# Fitting an antibody to a bacterial NTF2 family protein

The surface this antibody covers spans helices, strands and loops, and mixes aromatic and aliphatic side chains with charged ones, notably arginines. It belongs to our target, a bacterial nuclear transport factor 2 (NTF2) family protein.

Target sequence: MPSHEEAIALFARRRDAWLGEDVDAYLALWAEDMTFQSPVHESPLRGRAAFGELVRRSFAFSRPVAFEFTHIAVHGATVLAEWKIAIERRDGGRRIEWWGMSVAEIHDGLIHTWREYWNPAVFTL

Starting antibody Fv: VH: EVQLVESGGGLVQPGGSLRLSCVASGLTIKDYFMSWVRQAPGKGLEWVSAITPYKDYTYYSDSVKGRFTISRDSSMNTLYLQMDSLRVEDTAVYFCARIRLSRYFSPYGGPFTLAYWGQGTLVTVSS VL: QSVVTQPPSVSAAPGQKVTISCSGGSFSSLFYAFSWYQQLPGTAPKLLIYDDDKRPSGIPDRFSGSKSGTSATLDITGLQTGDEADYYCGTTDDSAISFVFGGGTKLTVL

This is the structural model for those sequences.
Amino acid sequence: MPSHEEAIALFARRRDAWLGEDVDAYLALWAEDMTFQSPVHESPLRGRAAFGELVRRSFAFSRPVAFEFTHIAVHGATVLAEWKIAIERRDGGRRIEWWGMSVAEIHDGLIHTWREYWNPAVFTL
Amino acid sequence: EVQLVESGGGLVQPGGSLRLSCVASGLTIKDYFMSWVRQAPGKGLEWVSAITPYKDYTYYSDSVKGRFTISRDSSMNTLYLQMDSLRVEDTAVYFCARIRLSRYFSPYGGPFTLAYWGQGTLVTVSS
Amino acid sequence: QSVVTQPPSVSAAPGQKVTISCSGGSFSSLFYAFSWYQQLPGTAPKLLIYDDDKRPSGIPDRFSGSKSGTSATLDITGLQTGDEADYYCGTTDDSAISFVFGGGTKLTVL
């Protein structure tokens, strides 16, 4: 069961790894059998190996610019987070900023599930 | 005008190695996603590998993963394909291509196309 | 690995229209697209259509593409003998970072 302080520290490490494009440090925060769901996925991605491919692809197409966890609430193993994020497309594209909410399950200092909710219309260019 | 010129093809025995080069003009290779595609004699096109700008992330088809290595030398404006543990089924014309990213884009990437192609170099693997 | 299917051959007379289909593939993301490539005999492939229906500069408008669900089509109108070639569709493999070509379609102009 994470404390509020432990959740803040975990997400700070996640932010720093993402901004630094440190794939190994980023993936180390997740359970091996994790799941990941976003508005652009029909079903959850399963497993850290598949998630690692998504993370590598994300960095291949986009430069991380900003990432901030603005609110964090903890109830048992469930963590709710609001965040703001920005990228720049590596094909000479524009800075894209958006925000969202997520529901996470955290056990033994690792993220086991992550479902995120944001407006996909931000990416209809 | 963009031109991509492959070289380094030839005859090699199974188990051997070969390094292909693709020299670019009219574009700066380090700024683009680049790819290798091959075509066995009388057969269709098969995507082989890709490399990204910036962090040099590399991607391979299952048929070559672990045996082939894509890389580039920005000072020479040249893309490479190191082919090790070659097999008869690797016999093909190998093309260098520049990737164009799709407008269909998410934070996790998106589809791409092979916008400009070289003329190819023939690799023959036989005993 | 996804399988992308094209008819092995099509033919028509000069001045006619042909349609080449491309179907299959499995997409785990909402973001996918088809592209089309022309390979004239003895030459390298050339991009004809990207992002389903867009033509690069220099491709005449008698070449057009479209997408419906997980299927795509290439239409060639005003067929010319110089259009005799192999045509390939391509799409992103939904196993993420890979590209998949269809098996190719040989166009014969009679």

All structures and effects on binding here are computed, not measured. Antibody residues carry VH or VL and are numbered sequentially along each chain; residues without a prefix are the target's. Each design makes a replacement in the template, meaning the best design so far.

## Design 1

What does a long, charged side chain do in CDR-H3, with VH S106→R?

Result: The design ranks worse. Arginine, like serine, only grazes F123. Elsewhere, new contacts with E21 and T124 come with lost packing on A60 and S38, so no single cause stands out.

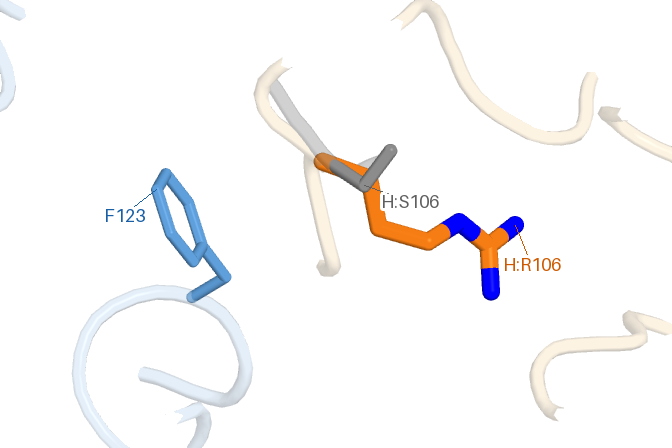
VH S106→R beside target F123, with the old side chain gray, the new one orange and target residues blue. Throughout, dashed lines are the polar contacts of just the one model drawn; a bond that most other predictions lack is treated as absent in the text.

## Design 2

How does an aliphatic side chain compare with a ring in CDR-H3, with VH Y108→L?

Result: The replacement is predicted to be harmful. Tyrosine lies against F36, S38, V40, H41 and L54 and hydrogen-bonds to E116. Leucine keeps only V40, L54 and a backbone hydrogen bond to R57, probably underfilling this pocket.

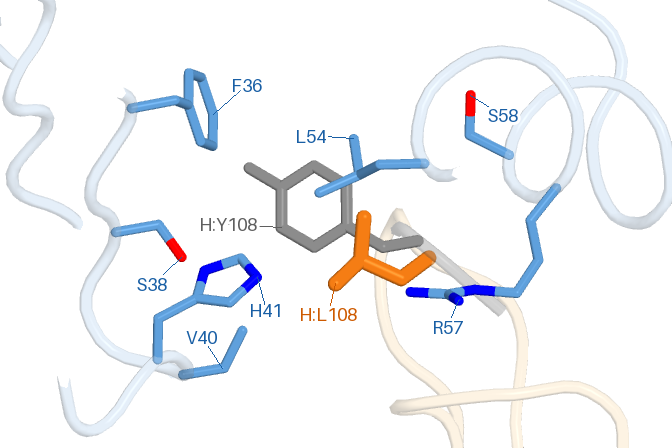
VH Y108→L among target F36, S38, V40, H41 and L54.

## Design 3

What if only the hydroxyl goes, with VH Y108→F?

Result: This ranks better and becomes the template. Phenylalanine retains the ring's packing and adds W118, although the hydrogen bonds to E116 and R57 are absent in this model. The ring seems to be what matters, and the hydroxyl's bond may not repay the cost of leaving water.

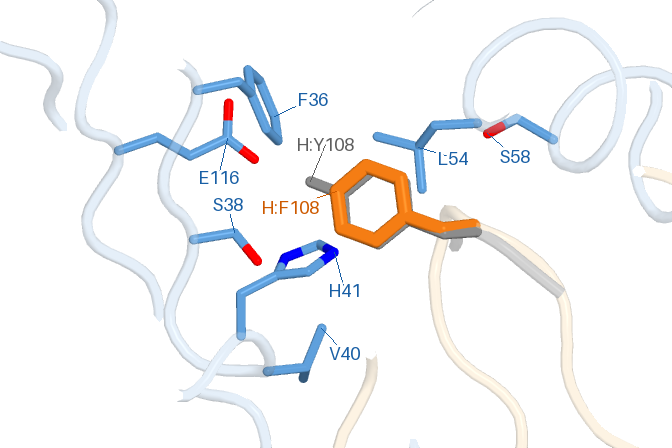
VH Y108→F with target F36, V40, H41, L54 and E116.

## Design 4

How does CDR-H1 respond to VH F33→P?

Result: The complex is predicted to be strongly destabilized. Phenylalanine rests on the helical residues A60 and F61, whereas proline reaches only F61. CDR-H3 contacts also shift, and VH P107 loses its backbone bond to S58. Both reduced surface and a constrained backbone may contribute.

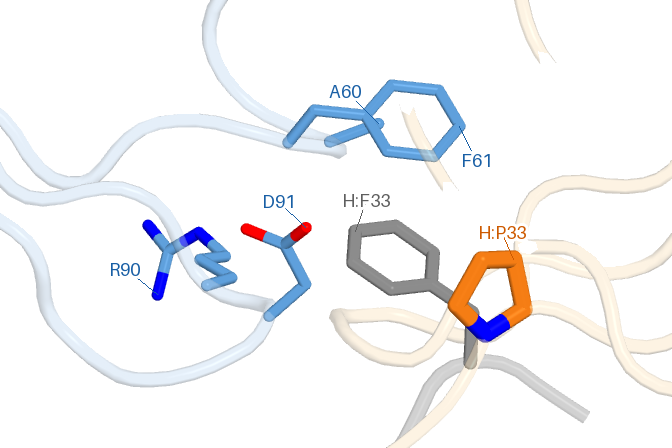
VH F33→P near target A60 and F61.

## Design 5

What follows when a CDR-H3 glycine gains a side chain, in VH G109→R?

Result: It ranks far worse. Glycine brushes R57 and F61, while arginine merely skims V40. Some contacts form elsewhere, but VH P107 loses its bond to S58 and VH F108 its packing on S38, suggesting that the loop shifts to make room.

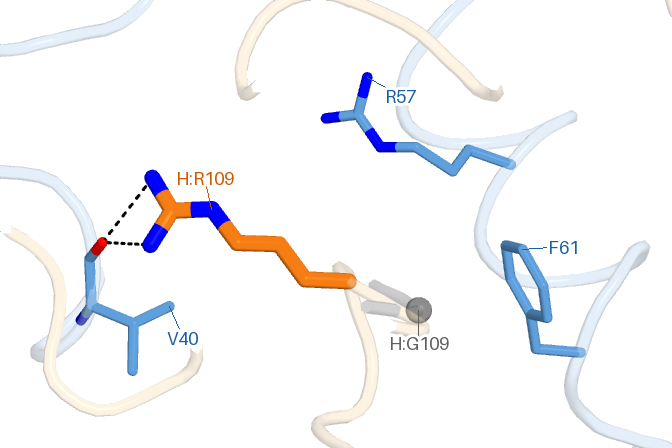
VH G109→R with target V40, R57 and F61.

## Design 6

And a smaller, uncharged residue there, VH G109→T?

Result: This too is predicted to be very harmful. Threonine makes fuller contact with R57 than glycine does, so contacts do not explain the drop. Taken with arginine, it suggests that the loop needs glycine's small size or backbone freedom.

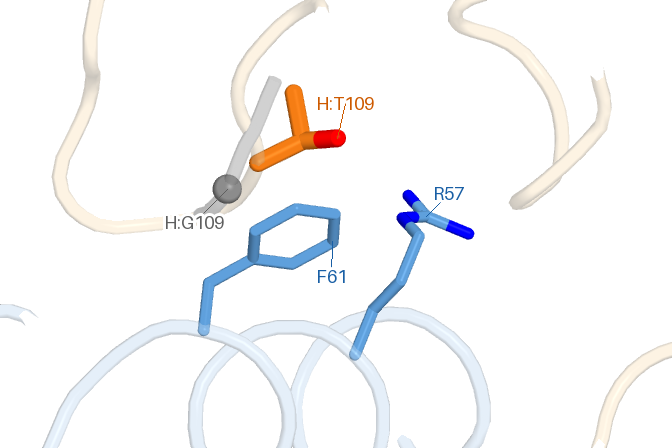
VH G109→T beside target R57 and F61.

## Design 7

What does proline do in CDR-H2, with VH K55→P?

Result: The design ranks far below the template. Lysine has only glancing contact with E21, as proline does with E21 and R90, and VH Y54 gains a backbone bond to R90. The cost may instead lie in backbone strain or in removing a positive charge near E21.

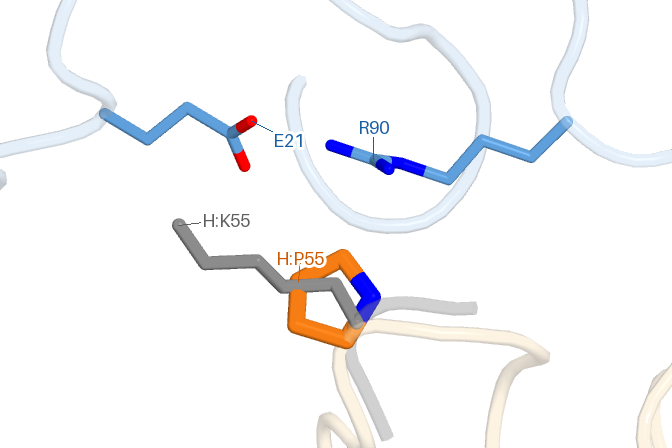
VH K55→P near target E21 and R90.

## Design 8

Does a larger ring in CDR-H2, VH Y57→W, change the ranking?

Result: It is predicted to be harmless, ranking about the same, and the template stays. Tyrosine leans on F59, and tryptophan extends this to V23 and R56. Touching more of the target need not improve a design.

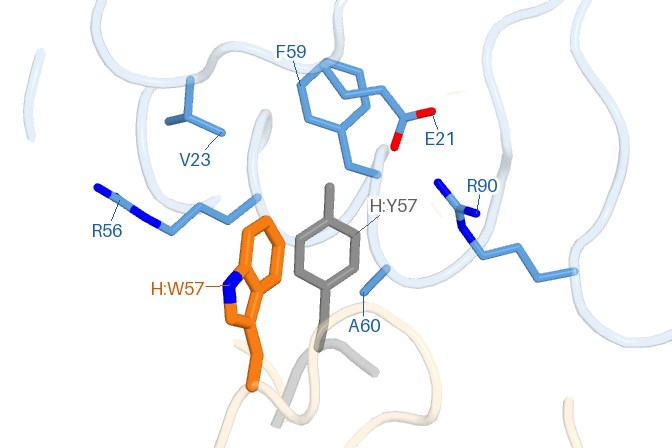
VH Y57→W with target V23, R56 and F59.

## Design 9

What about a larger ring in CDR-H1, VH F33→W?

Result: The replacement is predicted to stabilize the complex and joins VH F108 in the template. The partners remain A60 and F61. The broader indole plausibly covers this nonpolar part of the helix more fully.

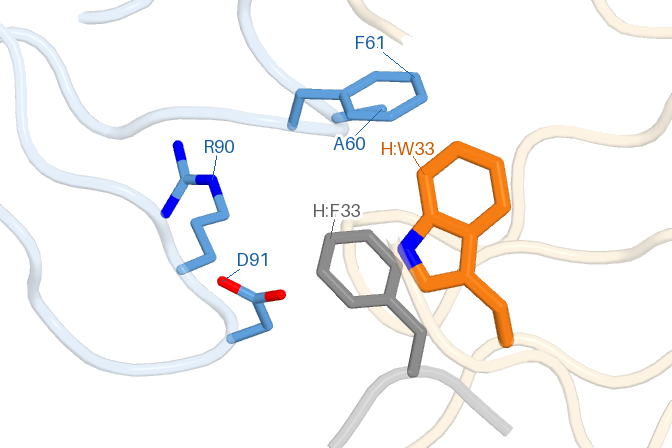
VH F33→W near target A60, F61, R90 and D91.

## Design 10

How does leucine fare in the pocket of this template, with VH F108→L?

Result: It ranks far worse. Leucine holds V40 and L54 but gives up F36, S38, H41 and the backbone bond to R57, which phenylalanine makes in this template. The neighboring VH P107 also loses its bond to S58. Again, the pocket appears to prefer a broad, flat ring.

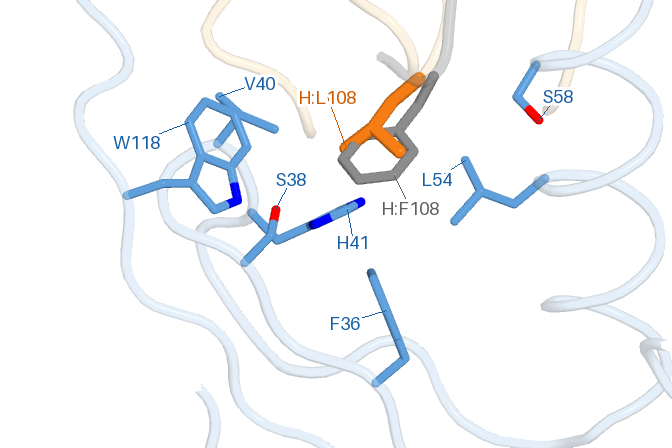
VH F108→L among target F36, S38, V40, H41 and L54.

## Design 11

What happens when a short, branched residue enters CDR-H2, with VH Y57→V?

Result: The change is predicted to be harmful. Tyrosine now lies against R56, but valine finds no lasting partner, and VH Y54 loses F59 and A60. Since tryptophan is tolerated, the position probably needs the reach of an aromatic side chain.

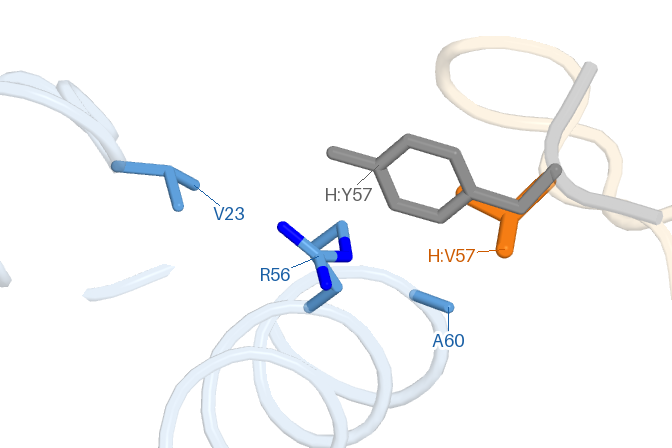
VH Y57→V with target V23, R56 and A60.

## Design 12

What comes of trading a CDR-H3 ring for a branched side chain, VH Y104→I?

Result: The design ranks better and is carried forward as the template. Neither residue touches the target consistently, so the contacts offer no explanation. An effect on the loop's own shape is possible.

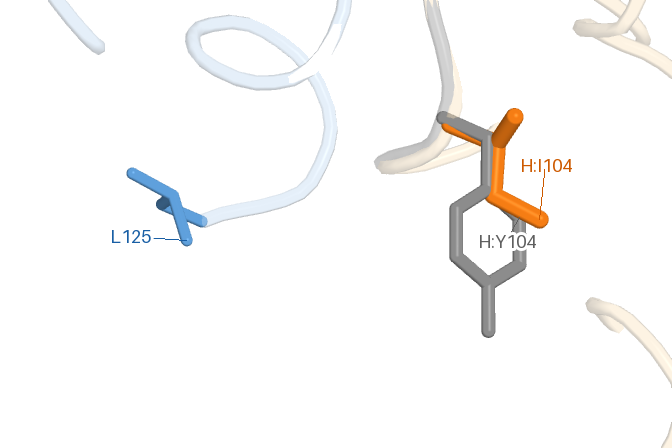
VH Y104→I shown with target L125.

## Design 13

Does a similar trade suit CDR-H1, with VH W33→V?

Result: Valine is predicted to destabilize the complex greatly. Where tryptophan covers A60 and F61, valine scarcely reaches F61. Tryptophan outranks phenylalanine while proline and valine fall far behind, a pattern that points to a need for broad aromatic surface.

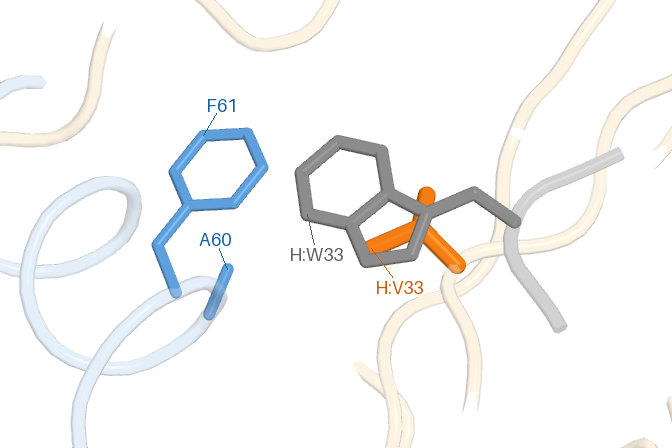
VH W33→V beside target A60 and F61.

## Design 14

How does a more polar ring behave in CDR-H3, with VH F105→H?

Result: The ranking is essentially unchanged, and the template keeps phenylalanine. Histidine retains R89 and F123 and exchanges R94 and I96 for F61. This mixed charged and nonpolar patch seems to accept either ring.

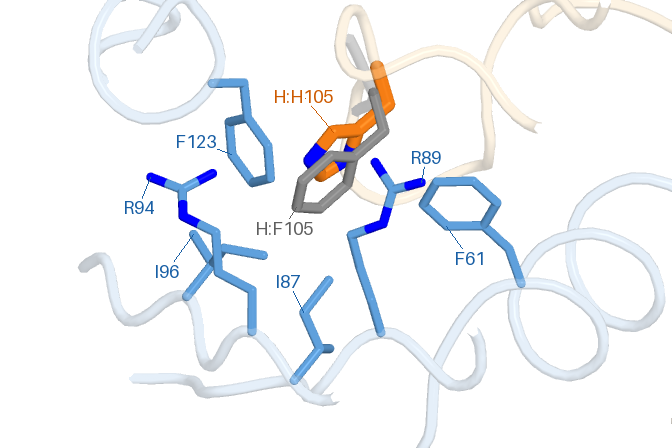
VH F105→H among target F61, R89, R94, I96 and F123.

## Design 15

What does a positive charge bring to CDR-H3, with VH G110→K?

Result: It ranks much worse. Glycine lightly touches F61; lysine presses against it and forms a salt bridge with D91, but also approaches the positive R89. VH S102 loses its backbone bond to R89 as well. Repulsion or loop distortion may outweigh the new ion pair.

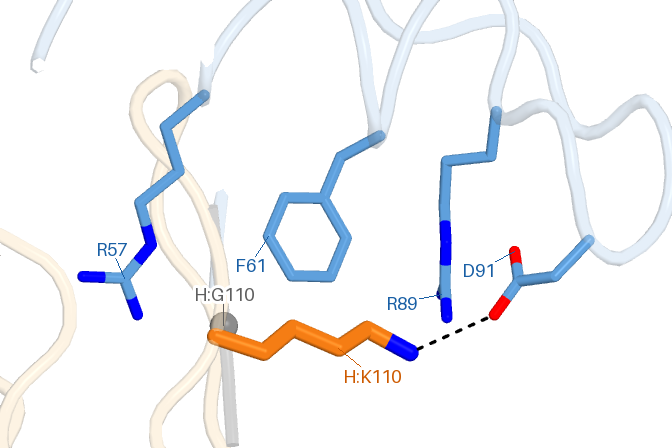
VH G110→K with target R57, F61, R89 and D91.

## Design 16

What difference does an added methyl group make in CDR-H3, with VH S106→T?

Result: Threonine is predicted to be harmful. Serine only skirts F123, while threonine settles against V40. Meanwhile VL S29 loses V40, and VL F31 exchanges F123 for T124. As arginine also ranks worse here, extra bulk may disturb the surrounding contacts.

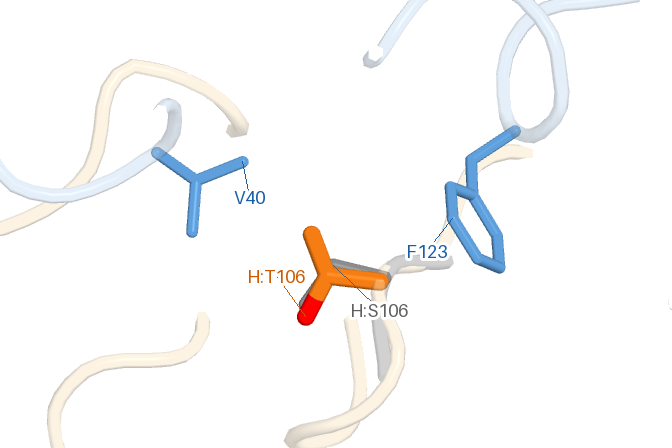
VH S106→T near target V40 and F123.

## What the target asks of a binder

The best design carries VH F33→W/Y104→I/Y108→F. It ranks far better than the start, and its interface is predicted with confidence.

Final sequence: VH: EVQLVESGGGLVQPGGSLRLSCVASGLTIKDYWMSWVRQAPGKGLEWVSAITPYKDYTYYSDSVKGRFTISRDSSMNTLYLQMDSLRVEDTAVYFCARIRLSRIFSPFGGPFTLAYWGQGTLVTVSS VL: QSVVTQPPSVSAAPGQKVTISCSGGSFSSLFYAFSWYQQLPGTAPKLLIYDDDKRPSGIPDRFSGSKSGTSATLDITGLQTGDEADYYCGTTDDSAISFVFGGGTKLTVL

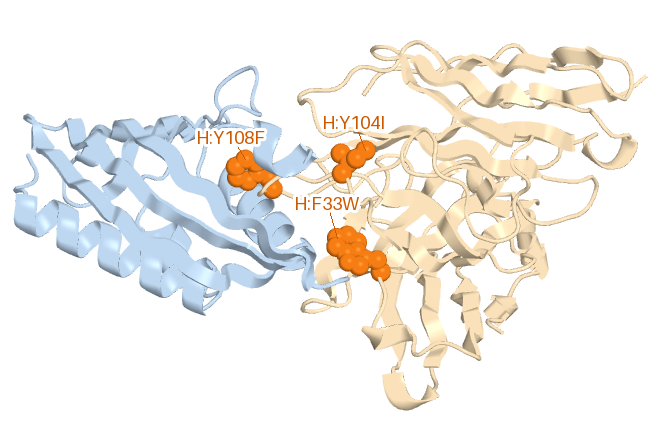
The final complex, with the target pale blue, the antibody pale orange and the side chains of VH F33→W/Y104→I/Y108→F as orange spheres.

The predictions favor aromatic anchors. At VH 108, phenylalanine is the best residue tried for the pocket formed by F36, S38, V40, H41, L54 and W118. At VH 33, tryptophan is preferred over A60 and F61. Around them, VH Y54, VH P107 and VL F31 make broad contacts, though no replacement tests them.

VH 57 accepts tyrosine or tryptophan, and VH 105 phenylalanine or histidine. Isoleucine is favored over tyrosine at VH 104, for reasons the contacts leave open.

The predictions also favor keeping serine at VH 106 and glycine at VH 109 and 110, even where a larger residue offers new packing or a salt bridge. They argue against proline at VH 33 or 55, and against shrinking the rings at VH 33, 57 and 108 to aliphatic side chains.